The starting design was a small helical minibinder, and it had no well-defined place on its target, a ferredoxin from Sandaracinus amylolyticus.

Target: MDSRVLTLCFVVLCACGGAPHRDLDDTFARIQVEEARIEHAATARDAHEECVMRAGACDEICDATSALCELARESEDRDALARCERAEARCRACGAEPACEEPPS

Starting binder: MTKEEVKEIFKEIKELVQGVTMYLIPFVKELAKKEGSKEARKEANKIASKIAAADIAMTGALDYLEEKILKELEKQ

This is the structural model for those sequences.
């Protein structure tokens, strides 16, 4: 077996042997991505008059909120949980608007 | 590759995404209209909302990727 192949296998095995850890900085970086999704979707909602597009923007806000809050709960960090609470409030505010049901015609 | 070329490529991709949405939403609503039931119209509205959500999510991801590429070009 070539020593270069053995070296690559050893490096891969060492990487696989360590348990993956998500540090708090990585968690907040991922939370910031979800917050950016929320802000983009909120901007899109404000830019659209069509009910279906506004409802779709709200679905995106709530999807990003769910992802953000999963990260926050896994971290158990106080600041991350506070961001989850604020995101949930934004999702709930979206859900307070009437559903887009078009009547027959 | 230049910044202007990157912007033009992403503009074209976003226009393709919009074209899919502009086709699918009326298509789903037309199917429900032909069936004629209130339940079909209600379901079509839910599906249209999901299509709109997907469009918004894709456009956001494209904007994020474009920003990253443009910033990398500035490092040269």
């Amino acid at each position: 077996m070539d020593s270069r192949v053995l070296t690559l296998c050893f490096v891969v095995l060492c990487a696989c042997g360590g348990a993956p850890h998500r540090d708090l900085d990585d968690t907040f970086a991922r939370i910031q991505v979800e917050e950016a999704r929320i802000e983009h979707a909120a901007t899109a909602r404000d830019a659209h008059e069509e009910c279906v597009m506004r409802a779709g923007a709200c679905d995106e806000i709530c999807d990003a909120t769910s992802a953000l809050c999963e990260l926050a709960r896994e971290s158990e960090d106080r600041d991350a949980l506070a961001r989850c609470e604020r995101a949930e409030a934004r999702c709930r505010a979206c859900g307070a608007e009437p559903a887009c049901e078009e009547p027959p015609s | 590759m230049t910044k202007e070329e990157v912007k033009e490529i992403f503009k074209e991709i976003k226009e393709l995404v919009q074209g899919v949405t502009m086709y699918l939403i009326p298509f789903v609503k037309e199917l429900a209209k032909k069936e004629g039931s209130k339940e079909a119209r209600k379901e079509a509205n839910k599906i249209a909302s999901k299509i709109a959500a997907a469009d918004i999510a894709m456009t956001g991801a494209l904007d994020y990727l474009e920003e990253k590429i443009l910033k990398e070009l500035e490092k040269q």

Every structure and outcome here was computed, with designs judged at the predicted interface, and nothing was measured. Each mutant was made from the best design so far, the incumbent, and its substitutions were carried forward only if it did better.

The first mutant was Ala57Lys, in the binder's second helix, where the alanine had no assignable partner. Given this substitution, the model would expect diminished binding. The lysine version had no settled position either, so no contact explained the difference.

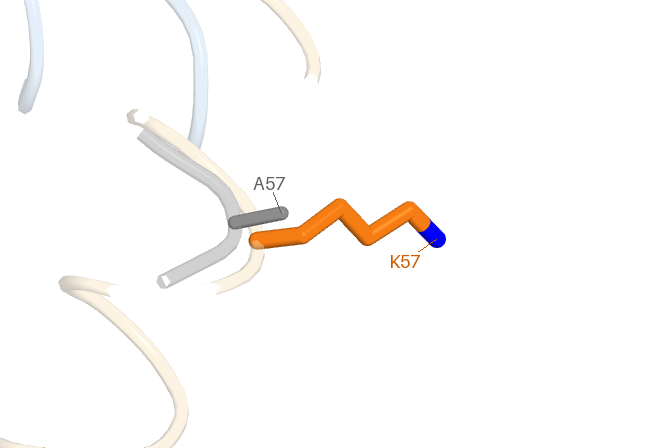
Ala57Lys with the old binder laid onto the new pose and no target residue near enough to draw; in the close-ups, old side chains are gray, new ones orange and target residues blue. Here and below, any dashes link polar atoms that lie close in one sampled model; the discussion ignores those that don't recur across predictions.

Phe27Leu/Lys29Tyr changed the first helix, again at positions with no known partners. In silico, affinity improved, and this mutant became the incumbent. The binder now had a defined seat, with Tyr29 grazing the target's Val52 and Leu27 making no lasting contact. A ring may suit that hydrophobic spot better than a charged lysine, though the pair did not show which substitution mattered.

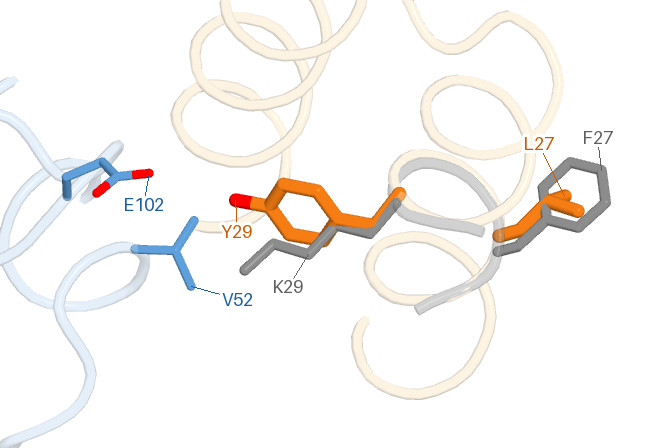
Lys29Tyr and Phe27Leu, with the target's Val52 and Glu102.

Lys50Arg/Gly60Asp altered the second helix, where Lys50 just reached the target's Asp59 and the backbone of Gly60 hydrogen-bonded to the target's His40. There was reason to expect much weaker binding. The complex lost its definition. A backbone that close to the target may leave little room for aspartate, but the arginine could also have contributed.

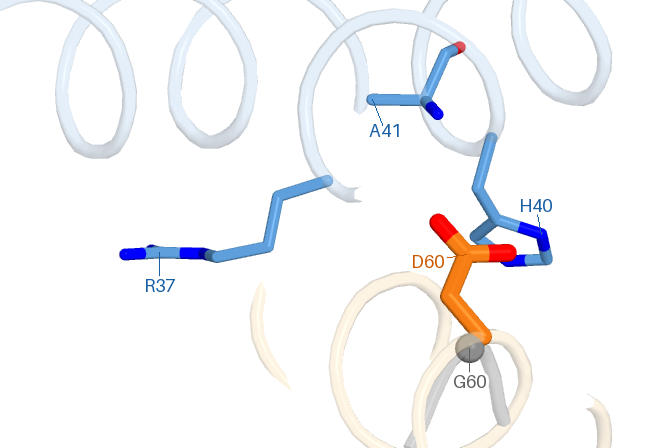
Gly60Asp laid onto the earlier pose, near the target's Arg37, His40 and Ala41.

Ala52Glu replaced a second-helix methyl group that rested against the target's Met53. This mutant was likely to bind far less avidly than the incumbent. No reliable arrangement emerged, probably because a larger, charged side chain fits poorly in a close hydrophobic contact.

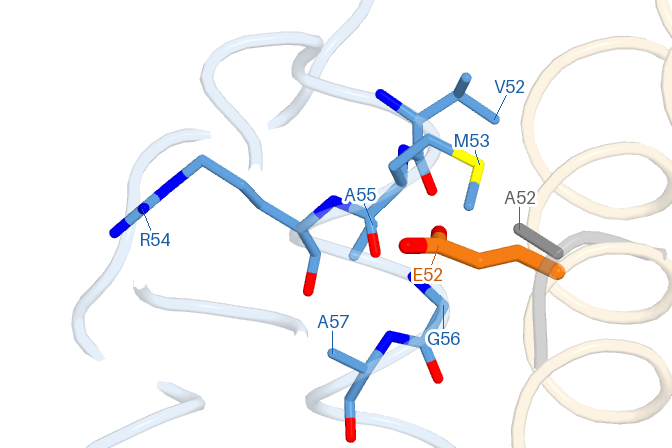
Ala52Glu laid onto the earlier pose, beside the target's Val52, Met53 and Gly56.

Asn45Lys/Ala57Lys added positive charge to the second helix, where Asn45 brushed Cys100 and Glu101 in a target loop and Ala57 brushed the target's Glu60. What the pair did, basically, was reduce predicted binding sharply. The binder could no longer be placed with any certainty, so nearby acids were apparently not enough to make these lysines useful.

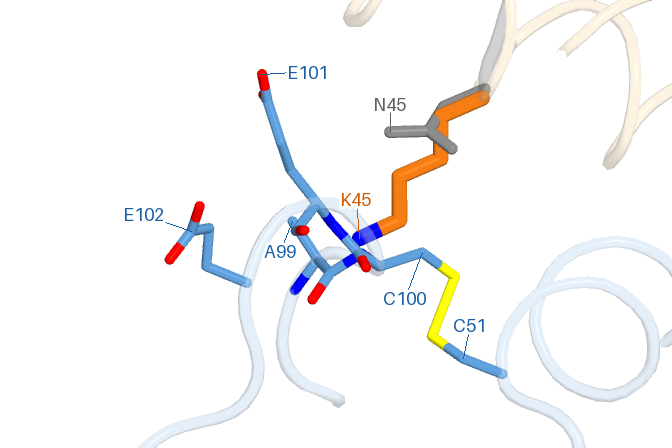
Asn45Lys laid onto the earlier pose, near the target's Cys100, Glu101 and Glu102.

Ala57Tyr put a ring at the same glancing contact with the target's Glu60. Given this substitution, the model would expect poorer binding. The tyrosine did lie against the target's Arg37 and Glu60, so the decline came despite added contact and had no evident structural explanation.

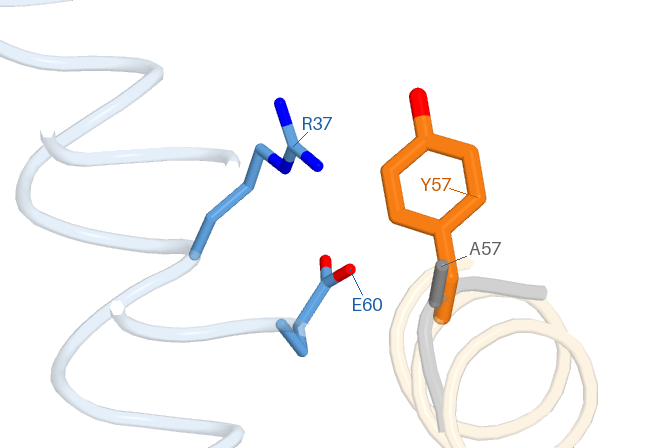
Ala57Tyr with the target's Arg37 and Glu60.

Ile25Leu/Arg41Gln/Ile56Val spanned both helices. Ile25 skimmed the target's Val52, and Arg41 had no persistent partner. Ile56 nestled against the target's Ala41, Ala44 and Ala57, with its backbone hydrogen-bonded to His40. In silico, affinity fell far below the incumbent's. The docking became uncertain. Valine may have underfilled the alanine-lined patch, although it was not tested alone.

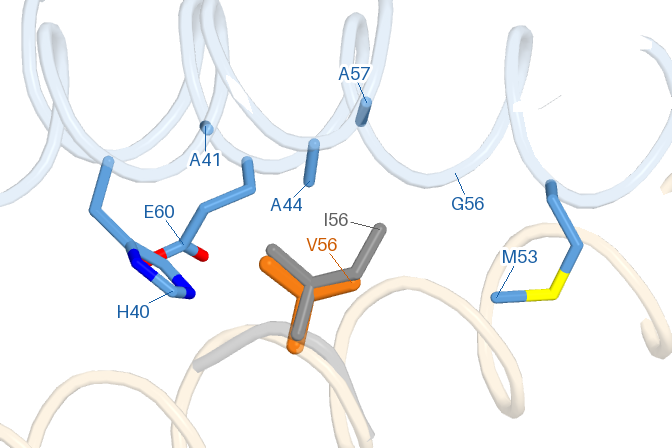
Ile56Val laid onto the earlier pose, among the target's His40, Ala41, Ala44, Met53 and Ala57.

Ala53Arg/Gly60Thr enlarged two small binder residues, Ala53 lying against the target's Gly56 and Gly60 making the backbone bond to His40. There was reason to expect a large loss of binding. No convincing complex formed. Small residues facing a glycine let helices approach closely, and either replacement could have held them apart.

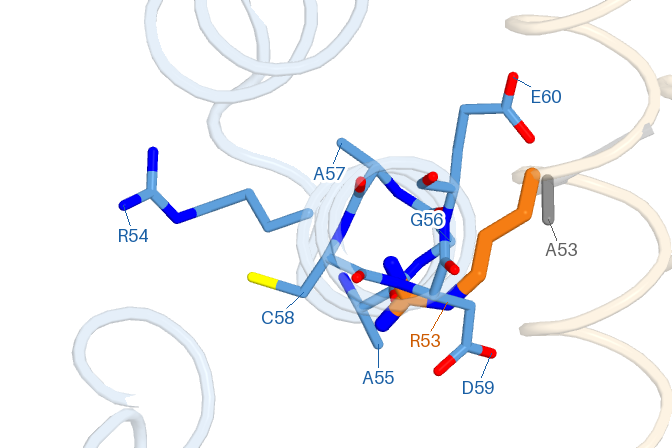
Ala53Arg laid onto the earlier pose, facing the target's Gly56, Asp59 and Glu60.

Ser49Tyr exchanged a second-helix serine that hydrogen-bonded to the target's Asp59. The mutant was likely to bind far more avidly, and it became the incumbent. Tyr49 lay against the target's Val52, Ala55 and Cys100 and hydrogen-bonded to the Cys100 backbone. Elsewhere, the binder's Ile25 settled onto Val52 and its Lys50 formed a salt bridge with Asp63. The tyrosine seemed to tie the target's helix and loop together, reaching a surface that serine could not.

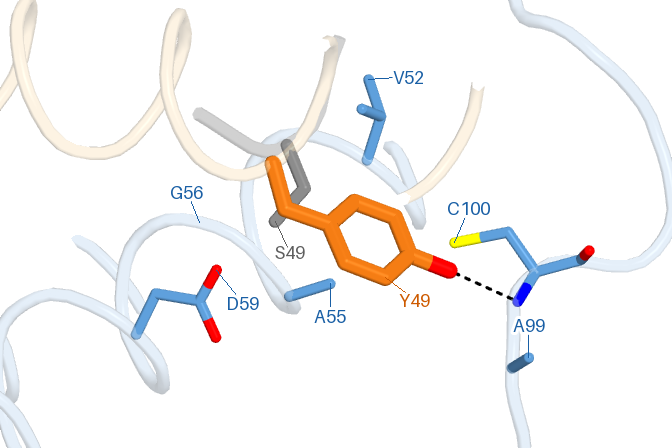
Ser49Tyr with the target's Val52, Ala55, Asp59 and Cys100.

Glu15Asp/Asn45Glu/Tyr49Ser returned that position to serine, while changing Glu15, which had no regular target contact, and Asn45, which lightly touched the target's Ala99 and Cys100. The combination's predicted effect was basically a steep drop in binding. The binder lost its seat. Removing the tyrosine was a likely cause, and a glutamate beside an acidic loop may have added to it.

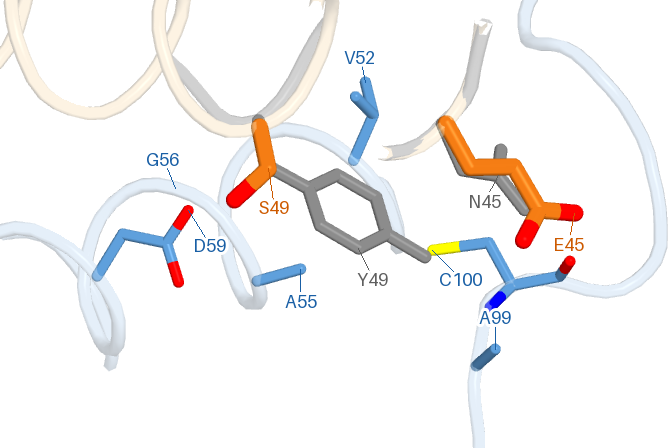
Tyr49Ser and Asn45Glu laid onto the earlier pose, near the target's Val52, Asp59, Ala99 and Cys100.

Tyr49Phe removed only the hydroxyl from the ring that bonded to the target's Cys100 backbone. Given this substitution, the model would expect greatly diminished binding. Phenylalanine kept the contacts with Val52, Ala55 and Cys100 but could not make the hydrogen bond. The binder's Ile25 also left Val52, and its Ile56 lost the backbone bond to His40. The hydroxyl therefore appeared to help position the whole binder.

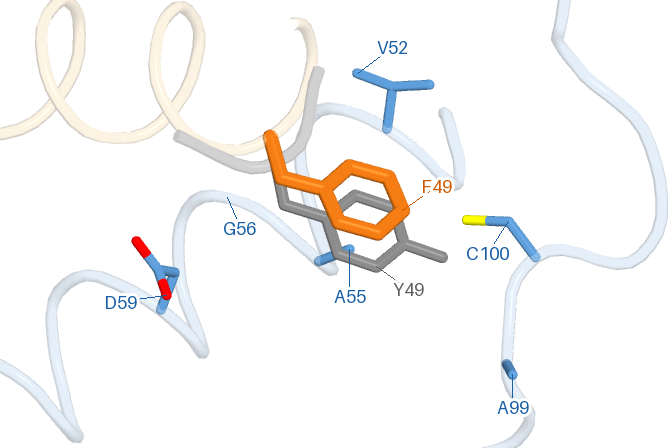
Tyr49Phe with the target's Val52, Ala55 and Cys100.

Tyr29Lys restored the original first-helix residue in place of a ring that now leaned on the target's Pro103. In silico, affinity declined steeply. The lysine only grazed the target's Val52. Aromatic rings stack well on proline, and a flexible, charged chain was presumably a poor substitute.

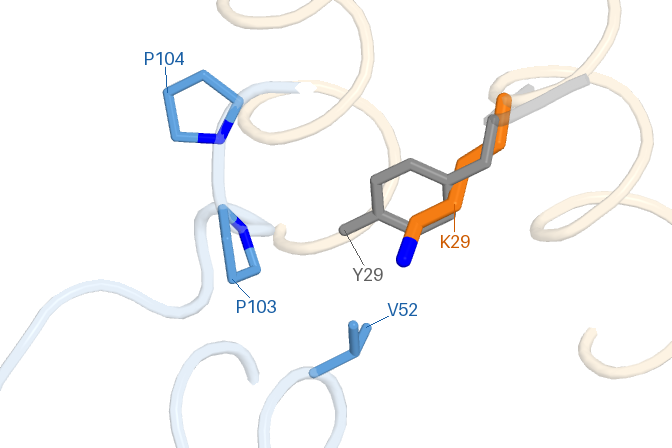
Tyr29Lys with the target's Val52, Pro103 and Pro104.

Tyr29Leu/Tyr49Phe/Ala57Met changed the binder's contacts with the target's Pro103, Cys100 and Glu60, respectively. There was reason to expect much weaker binding. The model found no dependable placement. Tyr49Phe had been costly by itself, so the result said little about leucine or methionine.

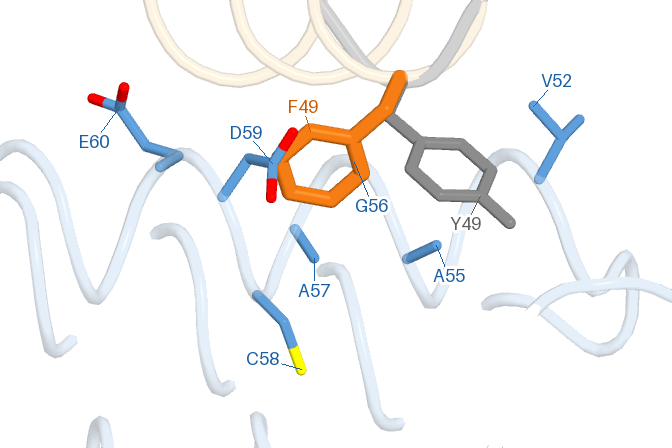
Tyr49Phe laid onto the earlier pose, near the target's Val52, Ala55 and Asp59.

Lys50Met/Ile56His/Ala57Tyr replaced the lysine paired with the target's Asp63, the isoleucine lying on its alanine patch and Met53, and the alanine at the edge of its Glu60. This mutant was likely to bind far less avidly than the incumbent. Its position was unresolved. Losing a salt bridge and putting a polar ring on a hydrophobic patch were both plausible causes.

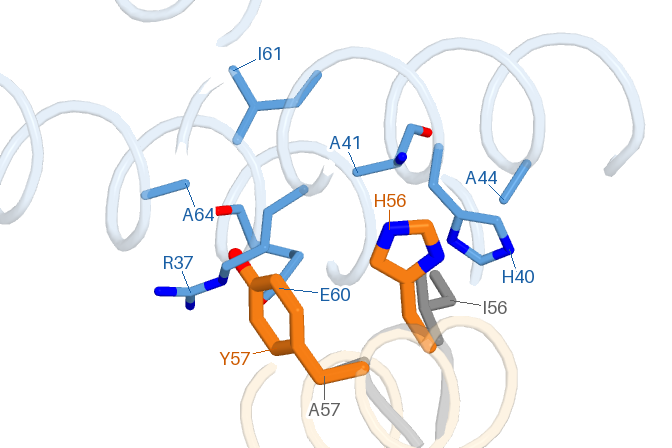
Ile56His and Ala57Tyr laid onto the earlier pose, near the target's Arg37, His40, Ala44 and Glu60.

Tyr29Ile offered the target's Pro103 a branched aliphatic side chain in place of the ring. In essence, it cut predicted binding severely. The isoleucine held no consistent contact with the target. Together with the lysine result, this suggested that the position needed tyrosine's reach or flat face, and that hydrophobicity alone was insufficient.

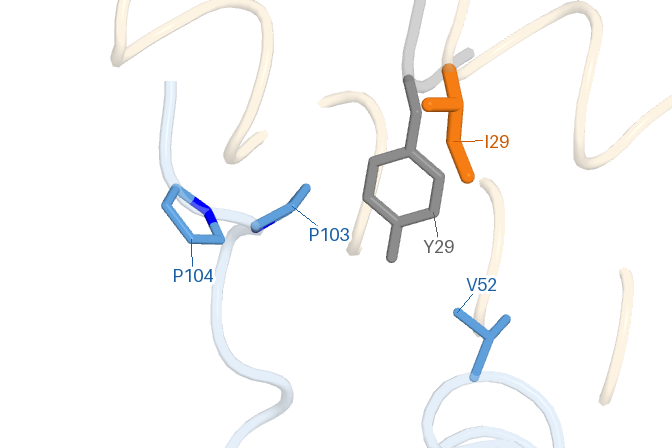
Tyr29Ile with the target's Val52, Pro103 and Pro104.

Ala52Ile enlarged the binder alanine that now sat against both Val52 and Met53 of the target. Given this substitution, the model would expect far poorer binding. The complex again became ill-defined. Since glutamate and isoleucine had both fared badly here, size was the simplest common explanation.

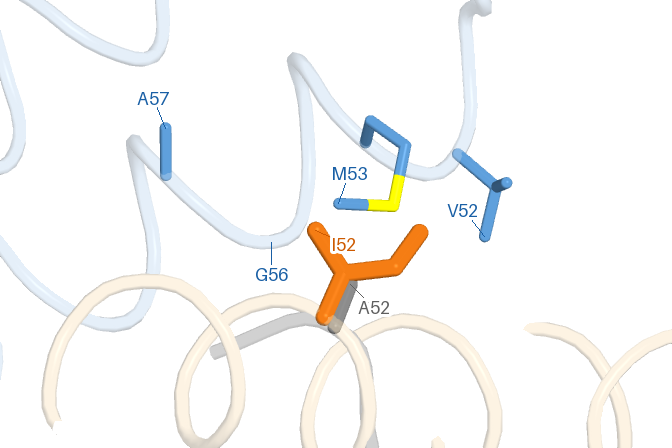
Ala52Ile laid onto the earlier pose, beside the target's Val52, Met53, Gly56 and Ala57.

Met22Gln/Ala53Gly/Ala57Lys combined a first-helix position that had no stable partner with two second-helix alanines, Ala53 against the target's Gly56 and Glu60, and Ala57 just reaching Glu60. In silico, affinity improved, making this the incumbent. Gln22 stayed uninvolved, and Gly53 touched its neighbours only lightly. Lys57 lay along the target's Arg37 and Glu60, despite sharing the arginine's charge, and the binder's Lys50 gained a salt bridge to Asp59.

Glycine may have allowed a closer fit that helped both lysines, but no mutant separated the three substitutions. Ala57Lys had appeared in two unsuccessful mutants, so any benefit from it probably depended on its surroundings.

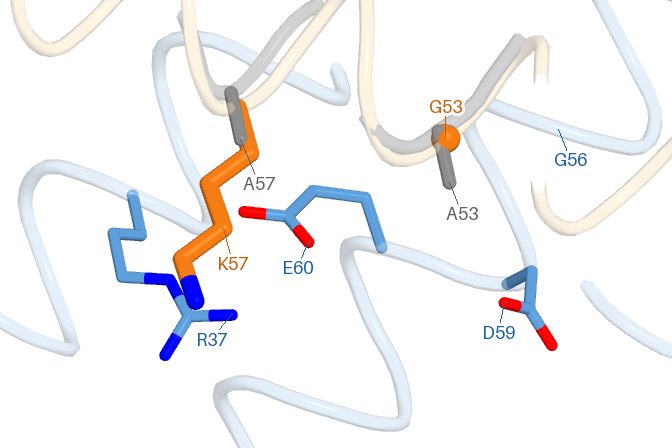
Ala53Gly and Ala57Lys with the target's Arg37, Gly56, Asp59 and Glu60.

Tyr49Leu/Asp55Glu/Ile56Tyr changed the tyrosine bonded to the target's Cys100, an aspartate that brushed its Met53, and the isoleucine on its alanine patch. There was reason to expect binding to weaken greatly. No clear binding mode survived. Leucine could not supply the hydrogen bond, and a tyrosine at position 56 may have been too large.

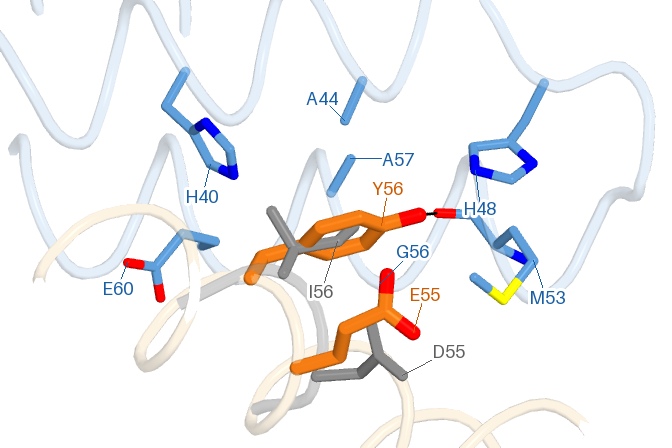
Ile56Tyr and Asp55Glu laid onto the earlier pose, near the target's His40, Ala44, Met53 and Ala57.

Lys50Tyr replaced the binder lysine that lay along the target's Asp59 and formed salt bridges with it and Asp63. The mutant was likely to bind far less avidly than the incumbent. The tyrosine found no lasting partner, which suggested that a neutral ring could not stand in for lysine on this acidic stretch.

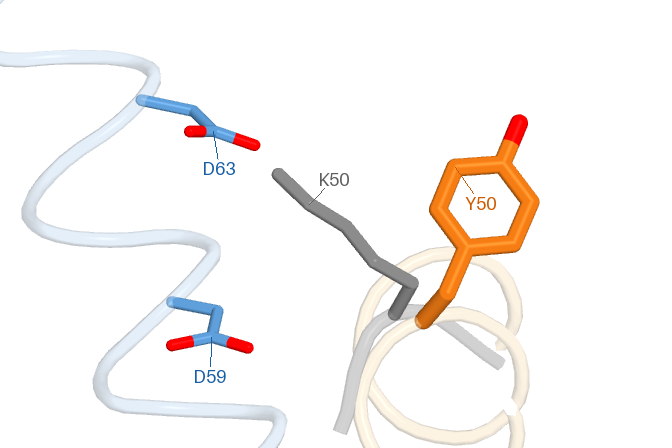
Lys50Tyr with the target's Asp59 and Asp63.

The best design overall thus carried Met22Gln/Phe27Leu/Lys29Tyr/Ser49Tyr/Ala53Gly/Ala57Lys. It had a confidently modelled interface and was predicted to bind far better than the start.

Final binder: MTKEEVKEIFKEIKELVQGVTQYLIPLVYELAKKEGSKEARKEANKIAYKIAGADIKMTGALDYLEEKILKELEKQ

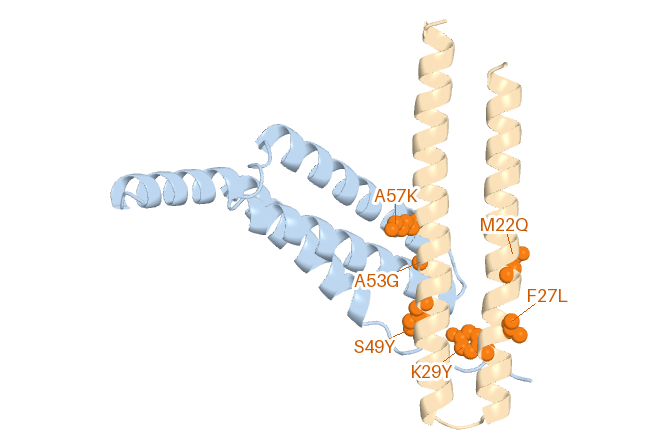
The final complex, with the target pale blue, the binder pale orange and side chains that differ from the start as orange spheres.

For this target, the predictions favored a binder whose second helix lay close against the target's helices and also held the loop around Cys100. The clearest preference was for tyrosine at binder position 49, with its ring on the target's Ala55 and Cys100 and its hydroxyl bonded to the loop backbone. In the final model, the binder's Arg41 and Asn45 hydrogen-bonded to that backbone too, though neither was varied alone.

The hydrophobic contacts seemed to require a precise fit. The predictions favored alanine at binder position 52, against the target's Val52 and Met53, and tyrosine at 29, which met Pro103 in an earlier model and joined the binder's Ile25 on Val52 in the final one. Isoleucine at 56 covered the target's Ala41, Ala44, Met53 and Ala57 and made a backbone bond to His40. Keeping it, along with small residues at binder positions 53 and 60, was favored, although that evidence came only from combined substitutions.

Charge appeared most useful at binder position 50, as a lysine facing the target's Asp59 and Asp63, while lysine at 57 succeeded in only one combination. The predictions argued against adding bulk where the helices met, losing the hydroxyl at 49, trading the ring at 29 for an aliphatic or charged chain, and replacing the lysine at 50 with a neutral residue.